# Tuning a minibinder against an ASCH domain-containing protein

The target is an ASCH domain-containing protein, modelled with this sequence: MGFQTEFNSVCKFKNDQELYELFEYGRGKMVKEGFRVFPTGQKVIAYTPDNVAVAIVRIVGCIAEINFQGEEVTEVEMEFIRKLNEEESRIQTKLAFEMFFGEQKV

The starting design is an 85-residue minibinder: HFPDSLLKLRQTESPGGRRIEAYIPRPDREVARRILRRTLRQLKGLYGSNVDIYIEIASDDEKLIALVRRIASEFPELSIEVRVN

The two are predicted to dock like this:
Amino acid sequence: MGFQTEFNSVCKFKNDQELYELFEYGRGKMVKEGFRVFPTGQKVIAYTPDNVAVAIVRIVGCIAEINFQGEEVTEVEMEFIRKLNEEESRIQTKLAFEMFFGEQKV
Amino acid sequence: HFPDSLLKLRQTESPGGRRIEAYIPRPDREVARRILRRTLRQLKGLYGSNVDIYIEIASDDEKLIALVRRIASEFPELSIEVRVN
Repeated sequence: MGFQTEFNSVCKFKNDQELYELFEYGRGKMVKEGFRVFPTGQKVIAYTPDNVAVAIVRIVGCIAEINFQGEEVTEVEMEFIRKLNEEESRIQTKLAFEMFFGEQKV
Repeated sequence: HFPDSLLKLRQTESPGGRRIEAYIPRPDREVARRILRRTLRQLKGLYGSNVDIYIEIASDDEKLIALVRRIASEFPELSIEVRVN
């Protein structure tokens, strides 16, 4: 199992408030479970809580931490690049289900 | 901003490349051995030699310091600086 299989580095927002902040302010952050490494400086696809591809973002920062209870958390900061159009969103969402979220053909 | 950390890692980008700052505020050698080694392996896989890594140890635990330096030496292709405060 290599590092890239993790696409747990997938930039998926937990709720609509995080998405609102990204679109409104051009900058967003999300909190993920686990001590994770995200590819800073790279553009990635951002997904809604419902696994729909919605935007291109650039990862600008990442903070991972383990507390005394052994709980692991990663906070990721990104900048908004642009929204995907309808066709881009459809294709990327389909590919993401094949690659990360599991197949949802039916 | 995580007050009860055993290990904190901050990753940022600069014009000159990737910068990783790892902060070990307390002497937990098991967490350092397991998580730090795994993380350095992941960083090597992601960036190869195009990353500068700075590890800050906020402890005078000599065994922890030696362990962190030994783990860093396992990744000679990474630019790793270990500092003790």

The site centres on a target strand running through Cys62, Ala64 and Ile66, which pairs with the binder's first strand through backbone hydrogen bonds. Beside it, a target loop carrying Phe35, Val37 and Thr40 meets side chains from the binder's first helix and first two strands. Target Phe68 lies just past the end of the paired strand.

All structures and binding outcomes here are computed by a model, and none is measured. Each trial alters the working design, the best one so far, and its substitutions are kept only if the variant ranks better.

## Trial 1: R26E

Binder Arg26 sits in a loop and rests against target Phe68. With glutamate there, the design is predicted to bind more weakly. The model cannot place the variant with confidence, so its contacts are unknown. Arginine's flat, positive guanidinium group suits an aromatic ring, and losing that pairing may be the cost.

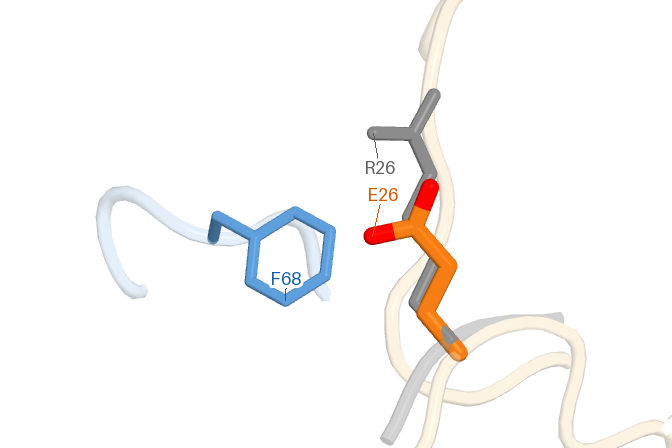
R26E beside target Phe68, with the old side chain in gray, the new one in orange and target residues in blue. These views use one predicted model apiece and draw its polar contacts as dashes; some don't hold up in repeat predictions, and the text doesn't count them.

## Trial 2: L7M+T39S

Leu7, on the binder's first strand, touches target Phe35 and Ile66, while Thr39, on its first helix, touches Phe35. The double substitution ranks better and becomes the working design.

Met7 keeps the Phe35 contact and the backbone hydrogen bond to Ile66, but no longer packs against Ile66. Ser39 only grazes Phe35, and binder Val31 takes over from binder Ile35 against Ile66. Flexible methionine and smaller serine may let this cluster settle more comfortably, though neither can be credited alone.

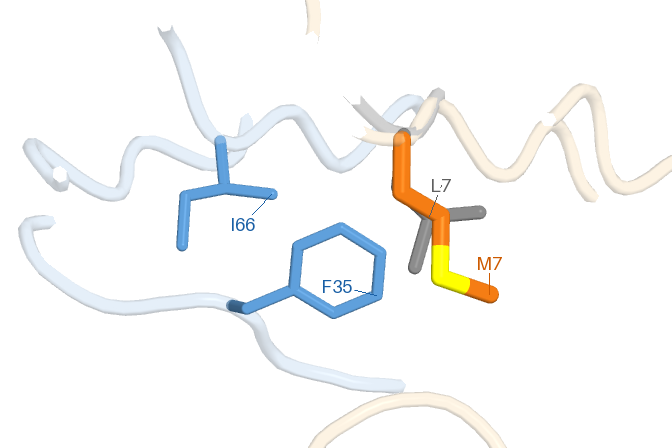
L7M with target Phe35 and Ile66.

## Trial 3: Q11M

On the binder's first strand, Gln11 hydrogen-bonds to the backbone of target Phe38 and lies against Thr40 and Cys62. Methionine makes a poorer predicted binder. It retains the packing and backbone pairing with Cys62 and reaches target Val37, but loses Phe38 and Thr40, while binder Leu46 leaves target Pro39. Hydrophobic contact apparently does not repay the lost hydrogen bond.

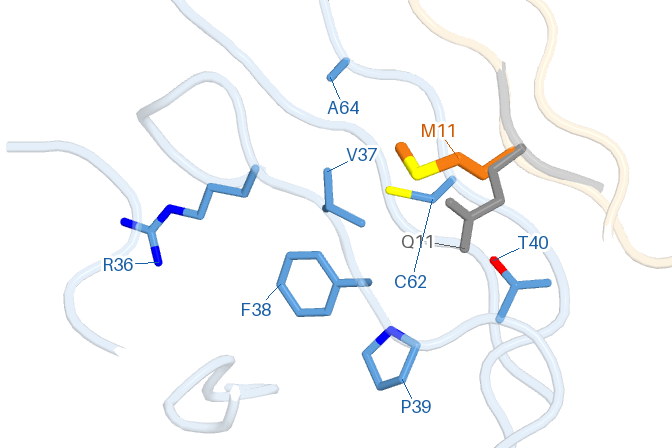
Q11M among target Val37, Phe38, Thr40 and Cys62.

## Trial 4: I35H

Ile35 projects from the binder's first helix onto target Phe35. By the model, the histidine variant is less likely to bind. His35 meets target Ile66 instead and hydrogen-bonds to Glu72. Meanwhile, binder Val31 loses Ile66, and binder Arg34 loses its salt bridge to Glu72. The new polar contact probably displaces more than it supplies.

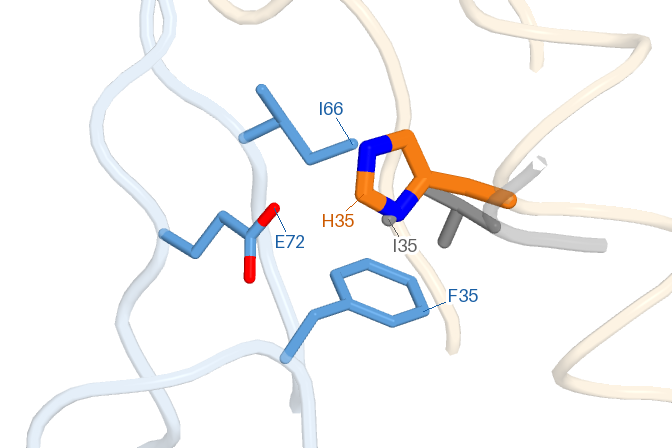
I35H with target Phe35, Ile66 and Glu72.

## Trial 5: L9Y

Binder Leu9, in the first strand, pairs its backbone with target Ala64 and sets its side chain against Phe35. Tyrosine ranks far worse. No reliable complex emerges, but a plausible explanation is that a space suited to leucine cannot take a longer, rigid ring with a polar tip.

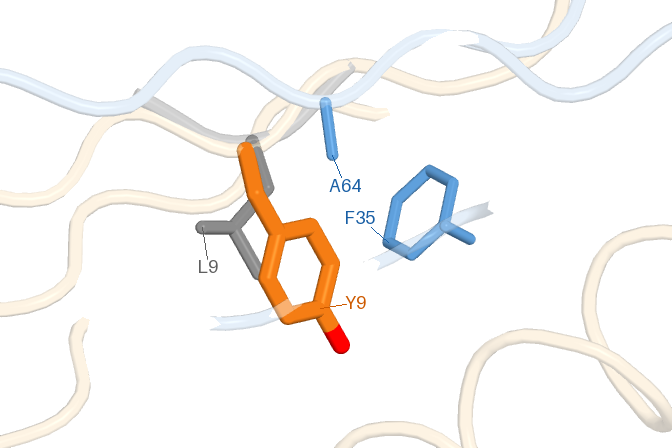
L9Y near target Phe35 and Ala64.

## Trial 6: Q42V

Gln42 of the binder's first helix only brushes target Val37. The valine variant is predicted to bind more weakly. Val42 contacts target Glu6 and Val37, and binder Arg41 gains a salt bridge to Glu6, but binder Leu46 comes off Val37. That lost packing may matter more than the additions.

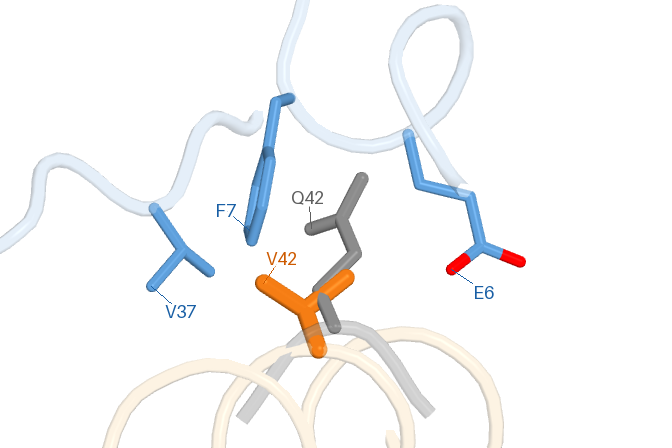
Q42V with target Glu6, Phe7 and Val37.

## Trial 7: M7W

Binder Met7 lies against target Phe35, its backbone bonded to Ile66. Tryptophan gives a much poorer predicted binder, with no dependable placement on the target. The bulky indole probably crowds the region where the binder's strand and helix converge on Phe35.

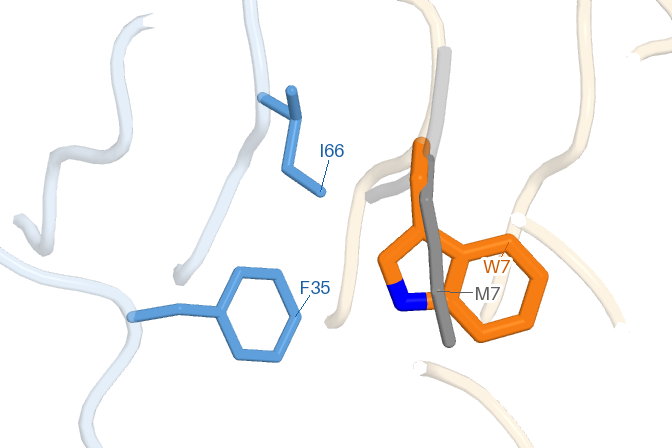
M7W beside target Phe35 and Ile66.

## Trial 8: R26I

This substitution makes binder Arg26, the loop residue against target Phe68, hydrophobic. The design ranks far worse, and its bound arrangement is uncertain. Since both glutamate and isoleucine fall short, charge reversal cannot be the whole explanation. Arginine's reach and its ability to stack on a ring are likely what counts.

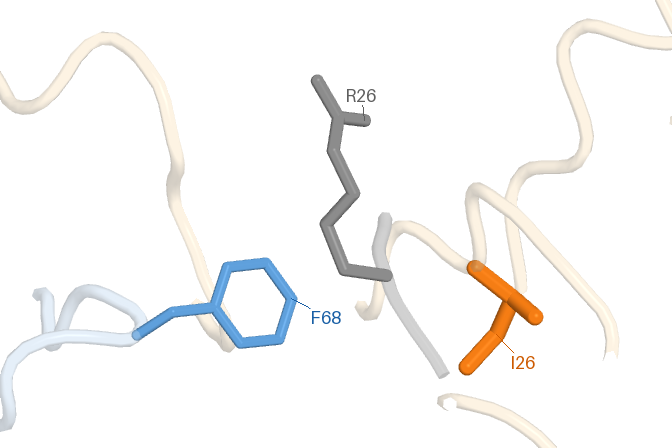
R26I next to target Phe68.

## Trial 9: P3Q+Q11M

Binder Pro3, in the opening loop, scarcely reaches target Phe68, while Gln11 bonds to the target's Phe38 backbone and touches Thr40 and Cys62. Changing both weakens predicted binding. Gln3 finds no lasting partner, and Met11 again trades Phe38 and Thr40 for target Val37. That trade could account for the result, as in trial 3, leaving the effect of P3Q unclear.

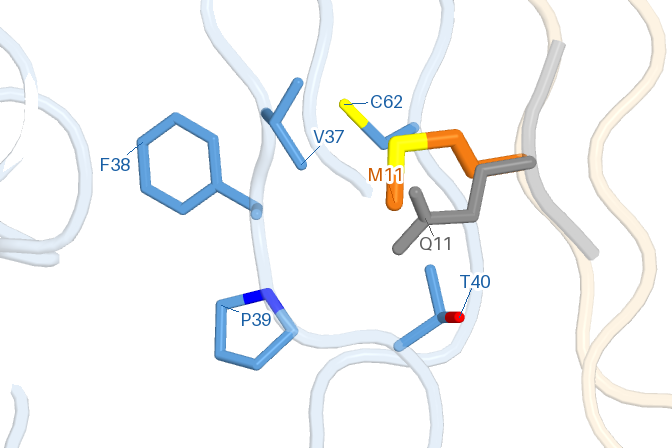
Q11M with target Val37, Phe38, Pro39, Thr40 and Cys62.

## Trial 10: I35N

Binder Ile35, the helix residue on target Phe35, becomes a small, polar asparagine. The model finds this variant far less likely to bind. Asn35 touches target Ile66 in place of Phe35, binder Arg34 loses its bridge to target Glu72, and binder Leu46 shifts from target Pro39 to Phe7. As with histidine, removing the aliphatic contact with Phe35 seems to unsettle the helix's other interactions.

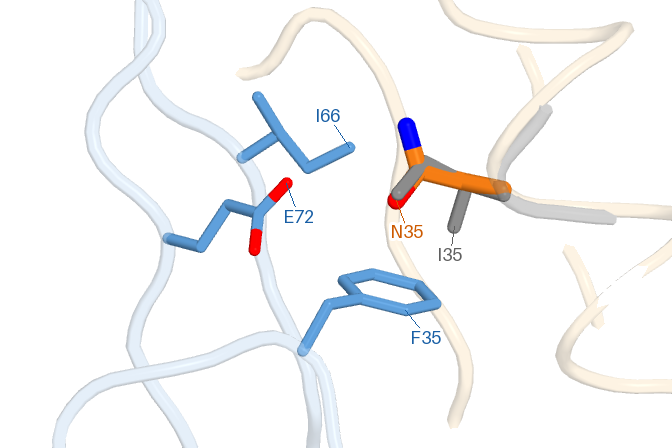
I35N among target Phe35, Ile66 and Glu72.

## Trial 11: L6F

At the start of the binder's first strand, Leu6 pairs with the backbone of target Ile66 and nestles against Ile66, Asn67 and Phe68. Predicted binding is much weaker with phenylalanine, and the model settles on no clear complex. Both residues are hydrophobic, so size or shape is the likelier problem.

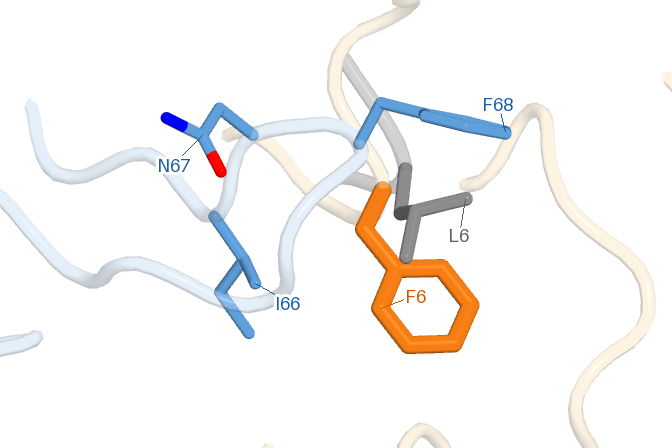
L6F with target Ile66, Asn67 and Phe68.

## Trial 12: Q42W

Binder Gln42, in glancing contact with target Val37, is exchanged for tryptophan. The result ranks worse. Trp42 covers target Phe7 and Val37, while binder Leu46 moves from Val37 to Phe7. Valine also cost Leu46 its hold on Val37, suggesting that a hydrophobic residue here competes with its helical neighbour.

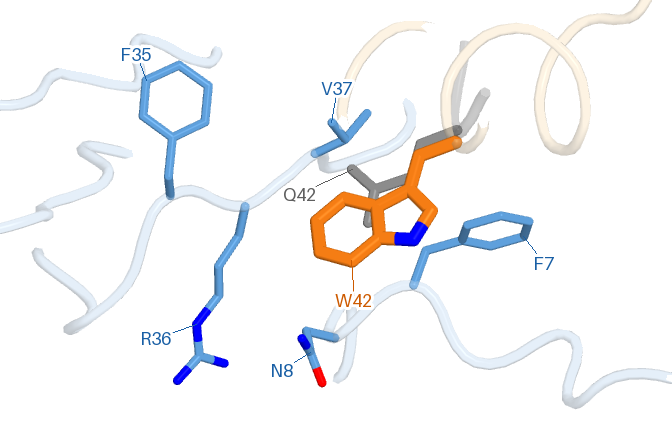
Q42W near target Phe7, Phe35 and Val37.

## Trial 13: S5F+L6P

Ser5, in the binder's opening loop, hydrogen-bonds to target Glu65, and adjacent Leu6 pairs with target Ile66. Together the substitutions yield a far poorer predicted binder that cannot be positioned reliably. Phenylalanine lacks serine's hydroxyl, and proline lacks the backbone NH used in strand pairing. Either change, or both, could be responsible.

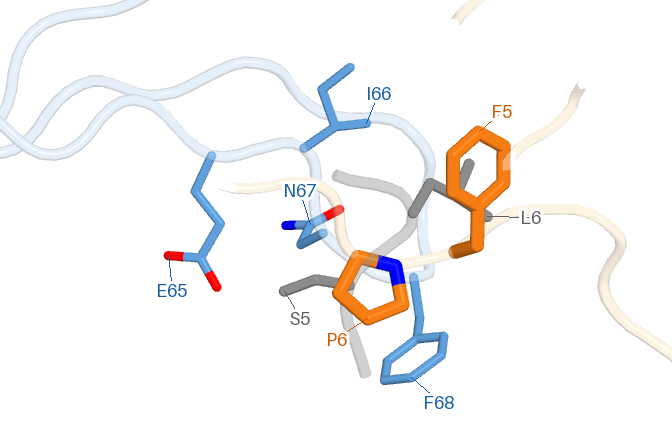
S5F+L6P alongside target Glu65, Ile66, Asn67 and Phe68.

## Trial 14: P3V

Binder Pro3 makes only marginal contact with target Phe68. Valine leaves the design less likely to bind, by the model. Val3 has no consistent contact with the target, so the contacts explain little. Proline's rigidity may help shape the loop leading into the strand.

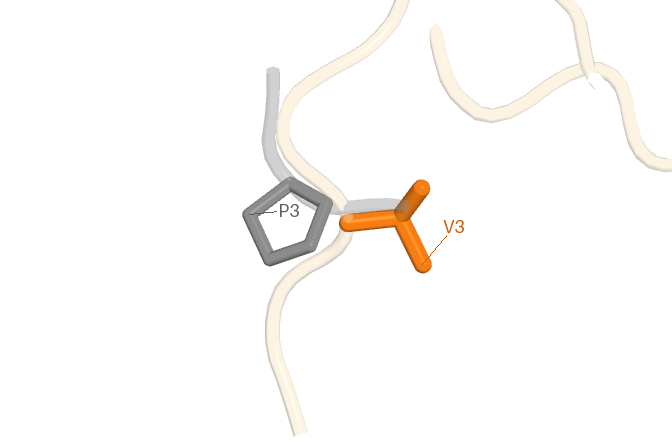
P3V, with no target residue near enough to be drawn.

## Trial 15: I35W

Tryptophan now replaces binder Ile35, offering target Phe35 a large aromatic neighbour. This variant is predicted to bind far more weakly, and no trustworthy arrangement is found. Crowding is a reasonable guess. Taken with histidine and asparagine, the result suggests that this position needs both hydrophobic character and modest size.

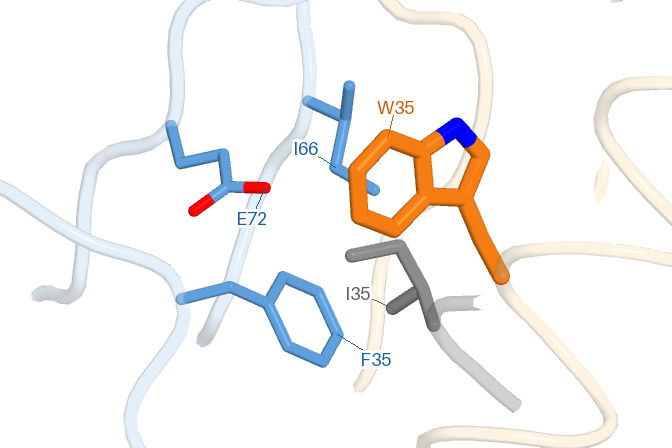
I35W with target Phe35, Ile66 and Glu72.

## Trial 16: Q42R+Y47E

Both positions lie on the binder's first helix, where Gln42 skims target Val37 and Tyr47 hydrogen-bonds to the backbone and side chain of target Thr40. The pair ranks far worse. The new contacts cannot be read with confidence. Glutamate may be too short to reproduce tyrosine's bonds, but arginine could also contribute, since other substitutions at position 42 ranked worse on their own.

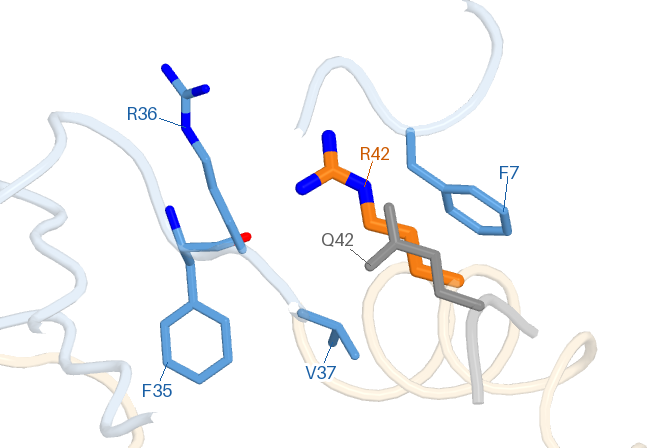
Q42R, laid onto the earlier design's pose, with target Phe7, Phe35, Arg36 and Val37.

## Trial 17: K8V

Lys8, midway along the binder's first strand, leans on target Ile63. The valine variant is predicted to bind more tightly, and K8V joins the working design. Val8 sits against target Glu65. Beta-branched residues favor strand geometry, so valine may steady the pairing segment, although the contact change alone does not explain the gain.

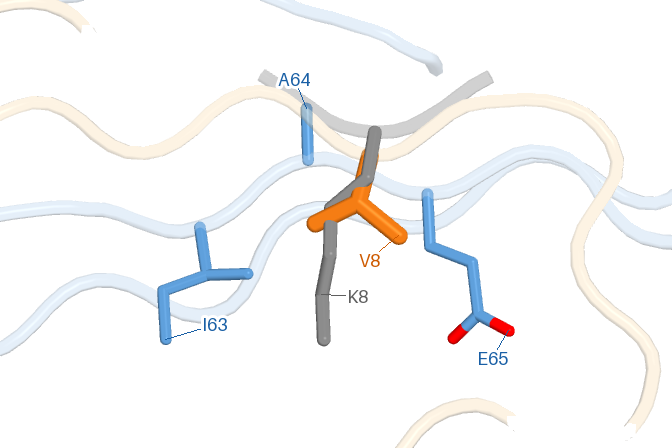
K8V opposite target Ile63, Ala64 and Glu65.

## Trial 18: M7V+Y47L

In the updated working design, binder Met7 touches target Phe35, while binder Tyr47 rests on target Pro39 and bonds to the backbones of Phe38 and Thr40. The combination is a poorer predicted binder.

Val7 keeps the strand pairing and contacts target Phe35 and Ile66, but Leu47 hardly reaches target Pro39 and Gln42. Binder Glu13, Arg18 and Ile35 gain packing, while binder Ser5 loses its packing against target Glu65. The missing tyrosine hydrogen bonds are a plausible cause, though neither substitution is tested alone.

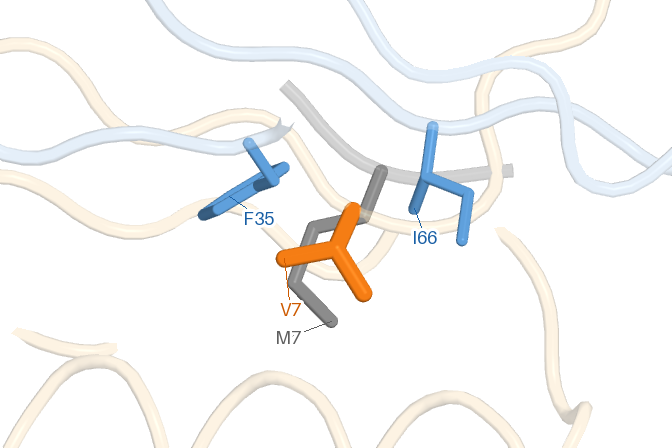
M7V with target Phe35 and Ile66.

## Trial 19: R18I

From the binder's second strand, Arg18 hydrogen-bonds to the backbone and side chain of target Thr40. Isoleucine ranks better and is kept. Ile18 replaces those bonds with packing against Thr40, and binder Glu13 gains contact with target Gly41. Exposed hydrogen bonds compete with water and may be worth little here, whereas isoleucine suits both a strand and threonine's methyl group.

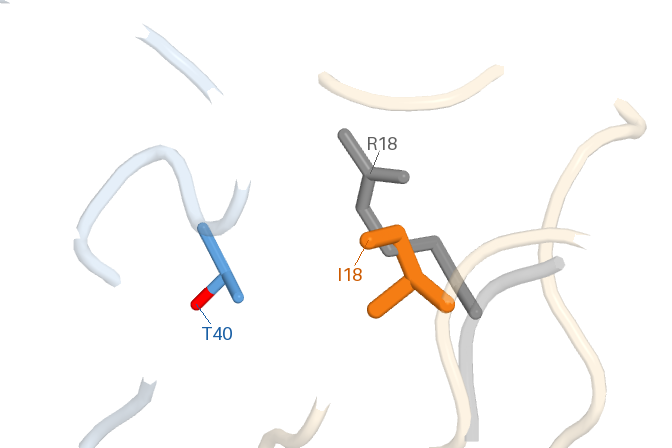
R18I beside target Thr40.

## The final design

The best design overall carries L7M+K8V+R18I+T39S. It ranks far better than the start, and its interface is predicted with confidence.

Its sequence is: HFPDSLMVLRQTESPGGIRIEAYIPRPDREVARRILRRSLRQLKGLYGSNVDIYIEIASDDEKLIALVRRIASEFPELSIEVRVN

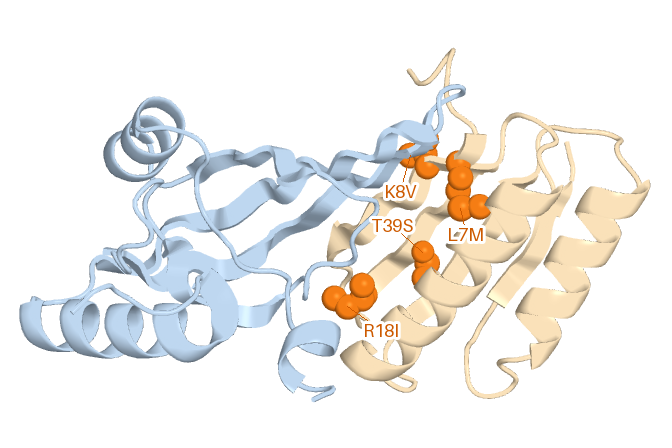
The final complex, with the target in pale blue, the binder in pale orange and side chains that differ from the start as orange spheres.

## What this target wants from a binder

The predictions favor a binder strand whose positions 6, 7, 9 and 11 pair with the backbone of target Ile66, Ala64 and Cys62. Valine is preferred to lysine at binder position 8, as is isoleucine to arginine at 18, against target Thr40.

Around target Phe35, the model favors medium-sized hydrophobic side chains: binder Leu9, Ile35 and Met7, the last introduced together with Ser39. Near target Phe68, it prefers binder Leu6 and Arg26, with Pro3 retained in the loop. The target backbone at Phe38 and Thr40 appears to want hydrogen-bonding partners. Binder Tyr47 fills that role in the final design, and Gln11, which shared it earlier, is preferred to methionine. Binder Leu46 on target Val37, and the salt bridge from binder Arg34 to target Glu72, also look worth preserving.

The predictions argue against aromatic replacements at binder positions 6, 7, 9 and 35, polar residues at 35, and hydrophobic ones at 42, where added contacts come at the expense of existing packing.